# Substitutions in a minibinder against a SUKH-4 immunity protein

The starting design is a three-helix minibinder of 79 residues that rests mainly through its first two helices on the target, a SUKH-4 immunity protein from Asanoa. All structures and outcomes here are computational predictions, and real binding may differ.

Target: MPTVDPEPFLARGFTLVESTFDERAMGSSRTVLTDGVIDVHLFNDRGERGVVAGVHGDTAYVIDVWARALGLDPAGSPGAIDEQVAWTLDHLSDLHAASERDPALGERLRDLNWEGVKQALDLAPDADHRDPRTWKRQP

Starting design: QEFELDEEALEVFMFLIQRFKDQKGVLKKNPTLMYRFKQALSNFIREQAKESGVPDEEADEMIRELEEFMDELFEELNR

Modelled complex:
Amino acid sequence: MPTVDPEPFLARGFTLVESTFDERAMGSSRTVLTDGVIDVHLFNDRGERGVVAGVHGDTAYVIDVWARALGLDPAGSPGAIDEQVAWTLDHLSDLHAASERDPALGERLRDLNWEGVKQALDLAPDADHRDPRTWKRQP
Amino acid sequence: QEFELDEEALEVFMFLIQRFKDQKGVLKKNPTLMYRFKQALSNFIREQAKESGVPDEEADEMIRELEEFMDELFEELNR
Repeated sequence: MPTVDPEPFLARGFTLVESTFDERAMGSSRTVLTDGVIDVHLFNDRGERGVVAGVHGDTAYVIDVWARALGLDPAGSPGAIDEQVAWTLDHLSDLHAASERDPALGERLRDLNWEGVKQALDLAPDADHRDPRTWKRQP
Repeated sequence: QEFELDEEALEVFMFLIQRFKDQKGVLKKNPTLMYRFKQALSNFIREQAKESGVPDEEADEMIRELEEFMDELFEELNR
């Protein structure tokens, strides 16, 4: 299986910030790129591959969280890494605009990310990401 | 003053570890789940550090240690 190729982002003016390779985890990798407005993390872990993005210098989220936050078409499934890369590049101007103009973006990304966690782990519906004592379902 | 996360954080992490064990295959059905979960924990740790007056560099170190622990746990759960 090919690793996640950074060249499509490099061709769009992104620069390489960091590249790591962990032989202990069977060759898992993470590549971080930035264009000064958006940071992109391309990762390939044998159990998981994907694109994550964040406002430069801030928390990065799985690209589908961005799609939901911006009301855009789904960013593809995590198993379709080429679709996620293409989606990110096709919508880069939307990501830029939101990053520069929407002061509530960070909260919306965080909240949508948290909803995904709550659903996947069957946490309490009113679980608060800031208070782990609220995460268990009550009897 | 000491960072107040150790006992409560440990209890929550043990609850979540048990959740991952009880839901065999949950990571395969939700391939971004581990990354989403790491982000939620990082946000939590950063907010607790701000409330406790802990410097960002100490919070970053705690987050890094937690992420390494979760990566090791993930490897064990997928053996």

Helix 1 lies along target L121, L123, P132 and W135. Helix 2 covers target Y61, V62, W114 and V117, while helix 3 forms a salt bridge to target R24. Each step alters the parent, the best design so far. Residues belong to the binder unless marked as the target's.

## 1. F37Y, L41F, N43K, E72M

F37 packs against target V117 and W135, N43 hydrogen-bonds to target Y61, and E72 pairs with target R24; L41 has no stable partner. The result is a predicted loss, so the parent stays. The variant cannot be placed reliably, perhaps because two polar links are disrupted.

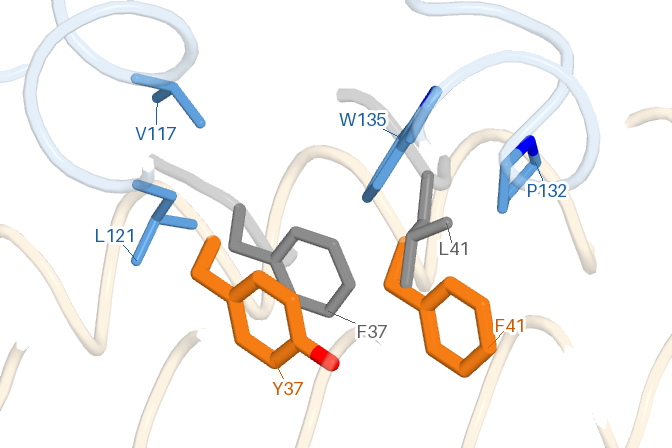
F37Y and L41F near target V117, L121, P132 and W135, with old side chains gray, new ones orange and target residues blue. Only one of the repeated predictions is pictured each time, with dashes for its possible hydrogen bonds; some don't hold up in repeat predictions, and the text doesn't count them.

## 2. F20H, A40S, E72M

F20 touches target L121, A40 meets target W114, and E72 bridges to target R24. The set is predicted to be deleterious and is dropped. No dependable pose emerges; histidine and serine may be too polar for these hydrophobic neighbors.

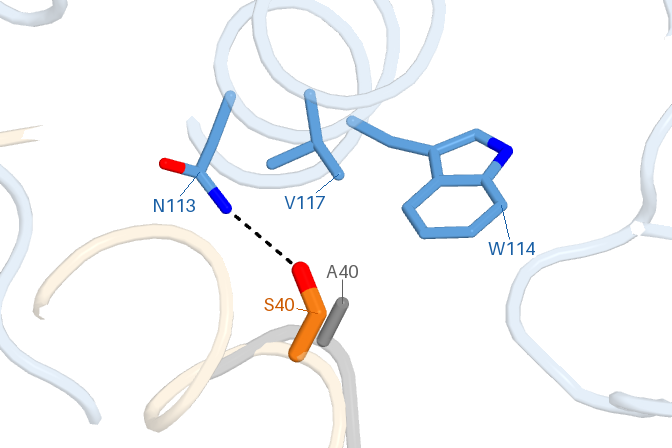
A40S beside target N113, W114 and V117.

## 3. E8L, Q39I, L41K

Of these, only Q39 has steady contacts, with target T59 and Y61. The step is predicted to be neutral and is not kept. L8 reaches target P132 and K41 bonds to the backbone of target H129, but I39 keeps only target Y61. Lost packing at Y35 and F44 may offset the additions.

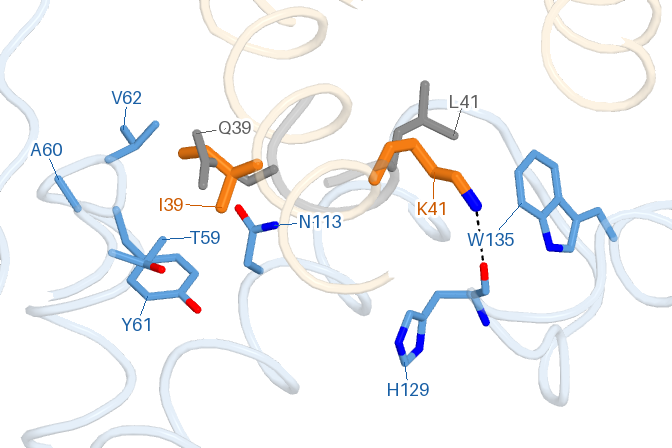
Q39I and L41K with target T59, Y61 and H129.

## 4. Q23I, L41I, N43L

Q23 grazes target A120, L121 and D122, L41 is unengaged, and N43 bonds to target Y61. A predicted loss leaves the parent in place. The binding mode is uncertain, though leucine's inability to replace the N43 hydrogen bond may contribute.

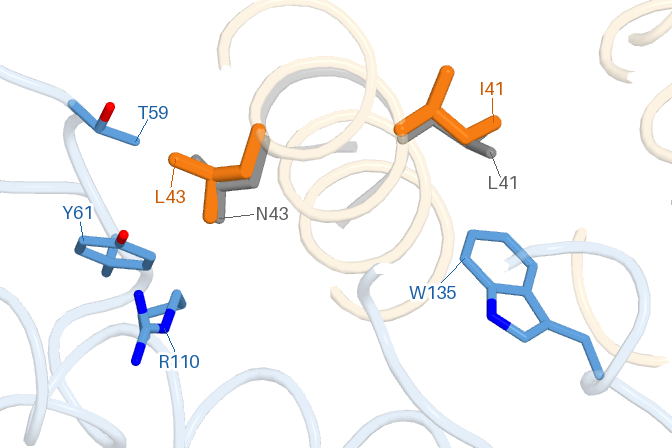
N43L and L41I with target T59, Y61, R110 and W135.

## 5. E8G, L41W, F44Y, E75K

E8 and L41 lack stable contacts, F44 lies against target R130 and P132, and E75 brushes target A25. This combination gives a predicted gain and becomes the parent. W41 now packs against target P132 and W135, Y44 keeps the old contacts, and G8 and K75 only skim the surface. Tryptophan plausibly spans a gap that leucine cannot, although its effect is not isolated.

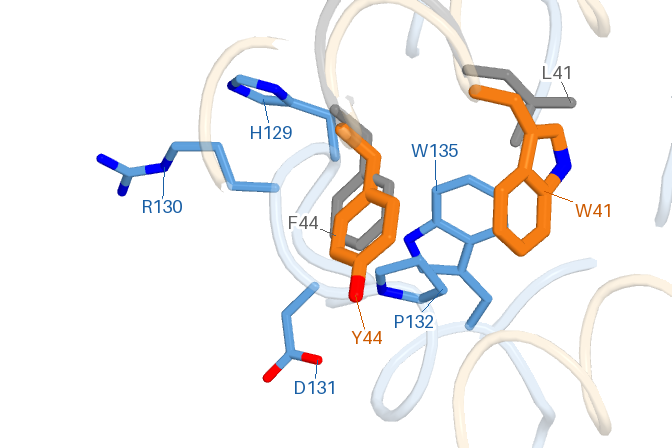
F44Y and L41W with target R130, P132 and W135.

## 6. R19H, F37H, E47K, N78Q

R19 bonds to the backbone of target L121, and F37 rests on that same leucine. E47 and N78 lightly touch target R130 and R46, respectively. The predicted loss is large, and the set is discarded. No clear pose remains; the histidines may weaken both contacts with target L121.

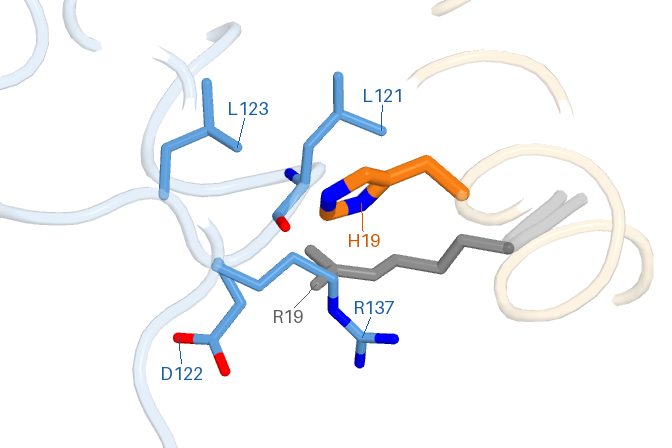
R19H near target L121, D122, L123 and R137.

## 7. Q18D, K75N

Q18 has no regular partner, and K75 just reaches target R24 and R46. The pair is predicted to be beneficial and is carried forward. N75 hydrogen-bonds to target R46 and the backbone of target R24, and packs against target M26, while D18 stays unengaged. Removing a positive charge near two arginines probably helps.

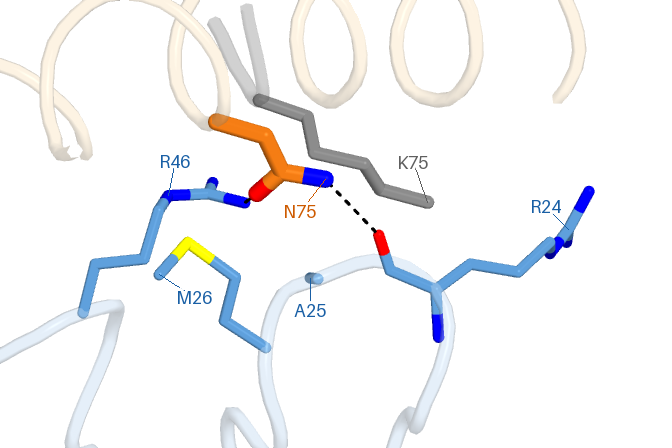
K75N among target R24, A25, M26 and R46.

## 8. M34R, Q48R, N78F

M34 meets target E48 through packing and a backbone hydrogen bond, Q48 grazes target R130, and N78 leans on target R46. A large predicted loss follows, and the parent stands. R34 pairs with target D45, but the binder shifts, and helix 1 loses contacts with target P132, R133 and W135. That displacement may outweigh the new salt bridge.

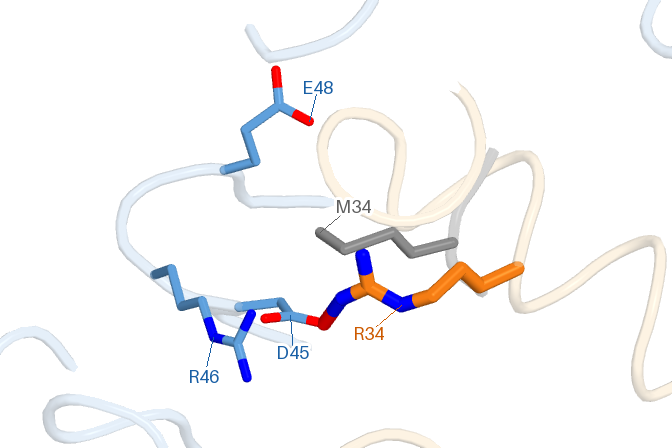
M34R with target D45, R46 and E48.

## 9. F15A, Y35I, Y44F, E68M

F15 touches target K136, Y35 contacts target F43, V52 and E48, Y44 covers target R130 and P132, and E68 pairs with target R24. The substitutions are predicted to be deleterious and are dropped. A15 and M68 disengage, I35 retains only target F43, and F44 packs as before. The thinner interface is the likely cost.

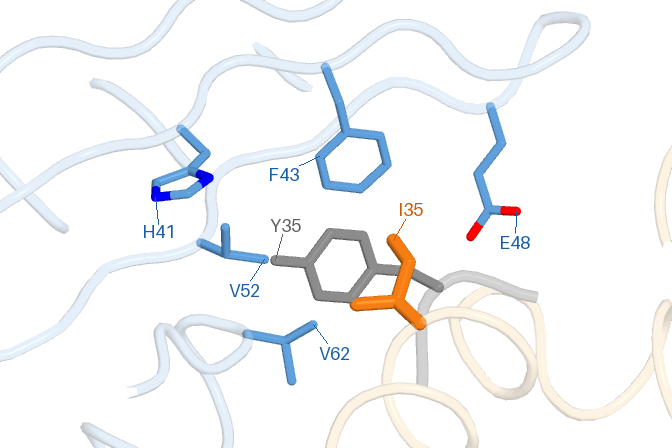
Y35I with target F43, E48, V52 and V62.

## 10. D6Q, K38V, N75S

D6 forms a salt bridge with target R133, and K38 forms one with target D45, close to the like-charged target R46. N75 engages target R24, M26 and R46. The variant is rejected with a large predicted loss. Its placement is unresolved, but removing two salt bridges is a plausible cause.

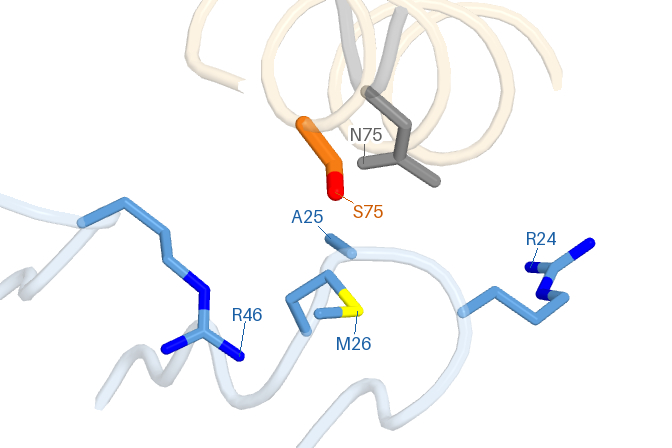
N75S beside target R24, A25, M26 and R46.

## 11. F15P, F20Y, L27V, K38Q

F15 and F20 rest on target K136 and L121, respectively; L27 has no steady contact, and K38 pairs with target D45. The step is predicted to be strongly deleterious and is not kept. No reliable complex results. Proline may distort helix 1, and glutamine lacks the charge for the K38 salt bridge.

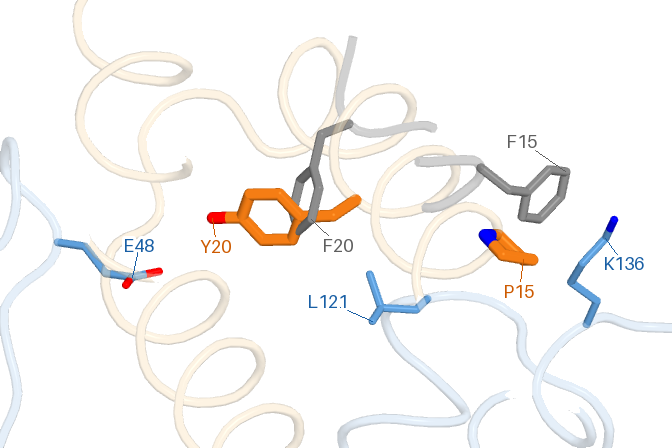
F15P and F20Y, with the variant laid onto the parent's pose, near target E48, L121 and K136.

## 12. N30V, L33V, R36F, E68W

N30 touches target A120, L33 contacts target E48, A120 and L121, R36 lies on target V117, and E68 bridges to target R24. The parent survives a large predicted loss. Without a trustworthy pose the cause is open, though valine may be too short at position 33 or phenylalanine too rigid at 36.

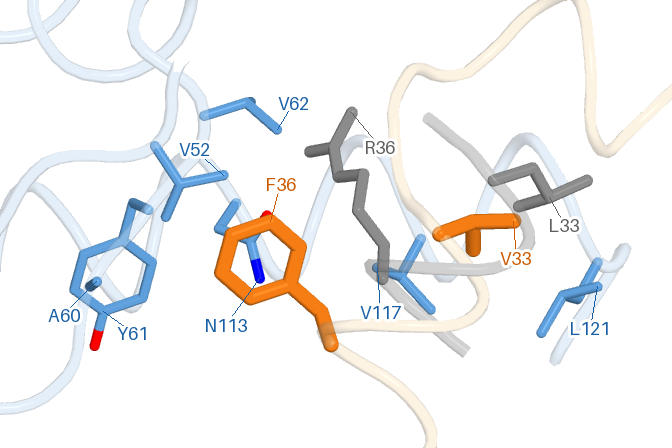
R36F and L33V with target V62, N113, V117 and L121.

## 13. N30S, R36M, S42V

N30 meets target A120 and R36 meets target V117, while S42 lacks a partner. The predicted effect is neutral, so the parent is unchanged. M36 fits against target V62, N113 and G116, with a backbone hydrogen bond to target N113. S30 and V42 add little contact, and L33 and M34 lose interactions with target E48, possibly cancelling any benefit.

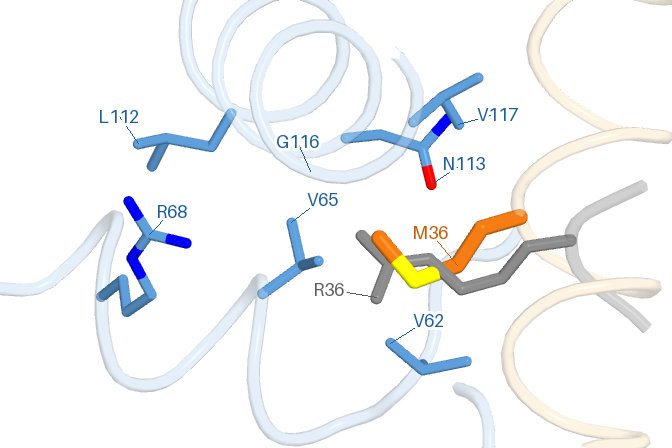
R36M with target V62, N113, G116 and V117.

## 14. V12I, R36G

V12 nestles against target P132, W135 and K136, and R36 touches target V117. The pair brings a large predicted loss and is discarded. The pose is ill-defined. Glycine removes packing and may loosen helix 2, while isoleucine could crowd the valine's site.

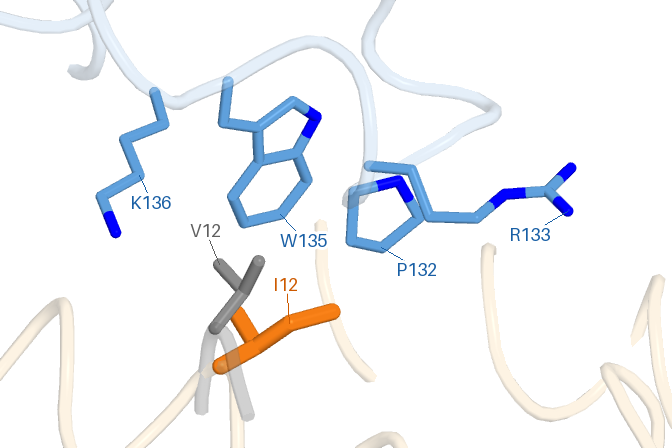
V12I beside target P132, R133, W135 and K136.

## 15. R36M, Q39K, R46K

R36 lies on target V117, Q39 touches target Y61 and bonds to the backbone of target A60, and binder R46 is unengaged. The outcome is a predicted gain, and all three are adopted. M36 repeats its step 13 contacts, K39 packs against target T59, and K46 forms a salt bridge with target D58. A40 and N43 also regain target W114 and Y61. Because R36M earlier appears in a neutral set, the lysines near this acidic loop may make the difference.

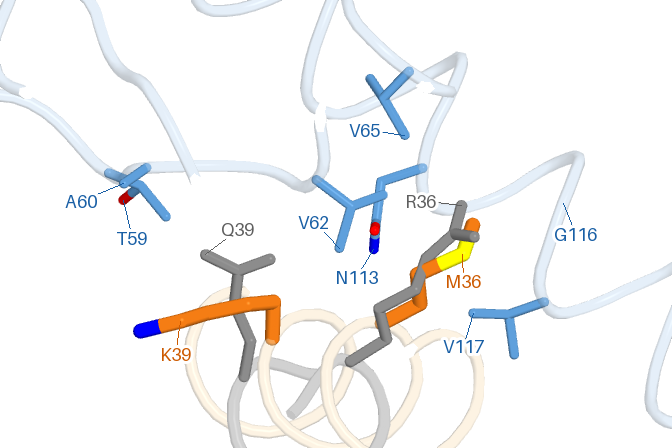
R36M and Q39K with target T59, A60, V62, N113 and G116.

## 16. N30S, M34R, Y35I

In this parent, N30 and M34 have no steady contacts. Y35 packs against target V52, A60, Y61 and V62 and bonds to the backbone of target A60. The step is predicted to be beneficial and supplies the new parent. R34 pairs with target E48, I35 sits on target F43 and V62, and K39 takes over the backbone bond; S30 stays free. M34R and Y35I both appear in earlier losses, so their value probably depends on the surrounding residues.

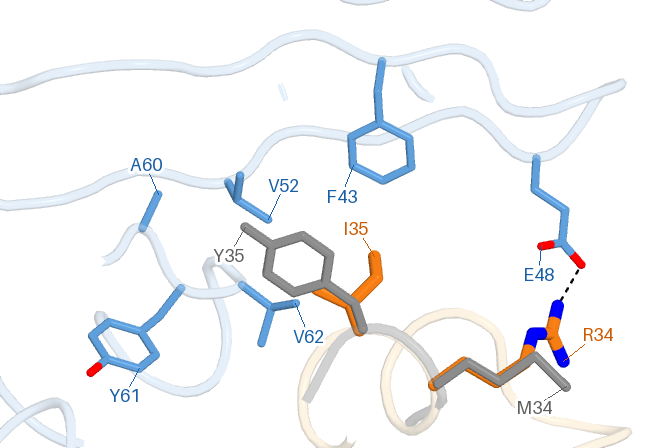
Y35I and M34R with target F43, E48, V52 and V62.

## 17. F15V, R19M, N75G

F15 touches target K136, R19 bonds to the backbone of target L121, and N75 now bonds to target D45 and leans on target R46. A predicted gain carries these substitutions forward. V15 packs against target P132 and M19 against target L123 and W135, while G75 makes little contact. Q23 picks up the backbone bond, and D22 pairs with target R137. A better hydrophobic fit along helix 1 may more than repay the loss of N75.

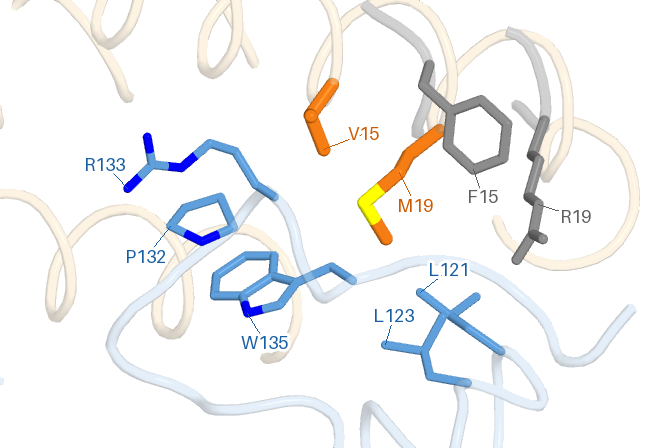
R19M and F15V, with the old binder laid onto the new pose, near target L121, L123, P132 and W135.

## 18. Q23K, P31A, K39Q, E67K

Q23 packs against target L121 and bonds to its backbone, P31 touches target E48, and K39 spans target T59, A60 and Y61; E67 is unengaged. The set is predicted to be deleterious and is dropped. A31 contacts target D45 and E48, Q39 keeps most of the lysine's contacts, and K67 remains free. K23 disengages, and E11, V15 and M19 each lose a partner, suggesting that the cost lies in helix 1.

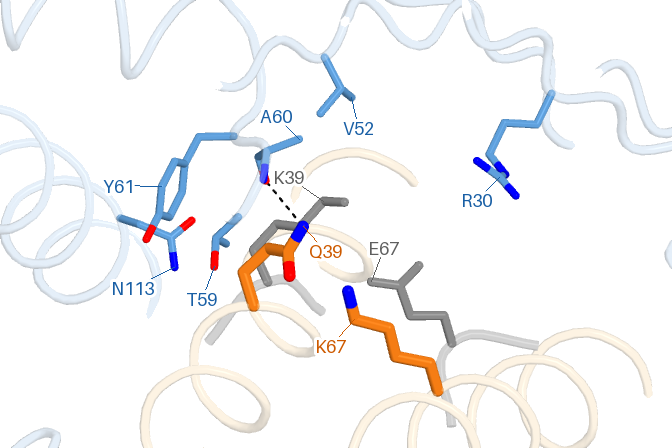
K39Q and E67K with target R30, T59, A60 and Y61.

## Final design and what the predictions favor

The best design comes from step 17 and combines steps 5, 7, 15, 16 and 17. It shows a large predicted gain over the start, with a confidently modelled interface.

Final design: QEFELDEGALEVFMVLIDMFKDQKGVLKKSPTLRIMFKKAWSNYIKEQAKESGVPDEEADEMIRELEEFMDELFGELNR

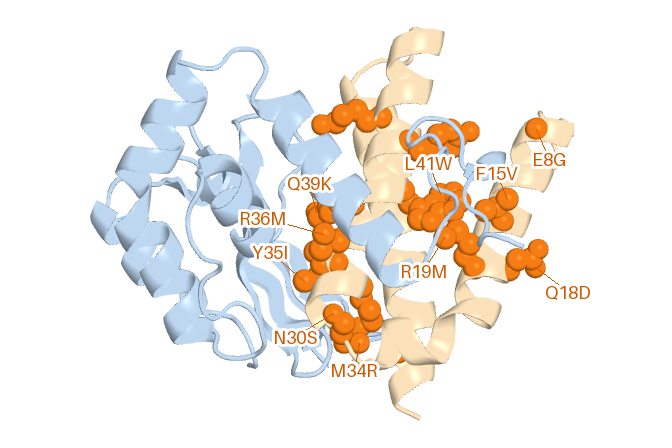
The final complex, with the target pale blue, the binder pale orange and side chains that differ from the start as orange spheres.

The predictions favor hydrophobic cover for target L121, L123, P132 and W135: compact valines at 12 and 15, methionine at 19, and aromatics at 37, 41 and 44. Helix 2 also suits isoleucine at 35 and flexible methionine at 36 against target V62, with a small alanine at 40 against target W114.

Around this core, they favor complementary charges, with D22, R34 and K46 facing target R137, E48 and D58, respectively, and E68 and E72 facing target R24. Q23, K39 and N43 supply hydrogen bonds.

Since substitutions come in groups, the warnings are tentative. The predictions disfavor proline at 15, glycine or phenylalanine at 36, more polar rings at 20 and 37, and replacement of Q23, K38, N43, E68 or E72. A new salt bridge appears to be a poor trade if helix 1 loses its hold on the target.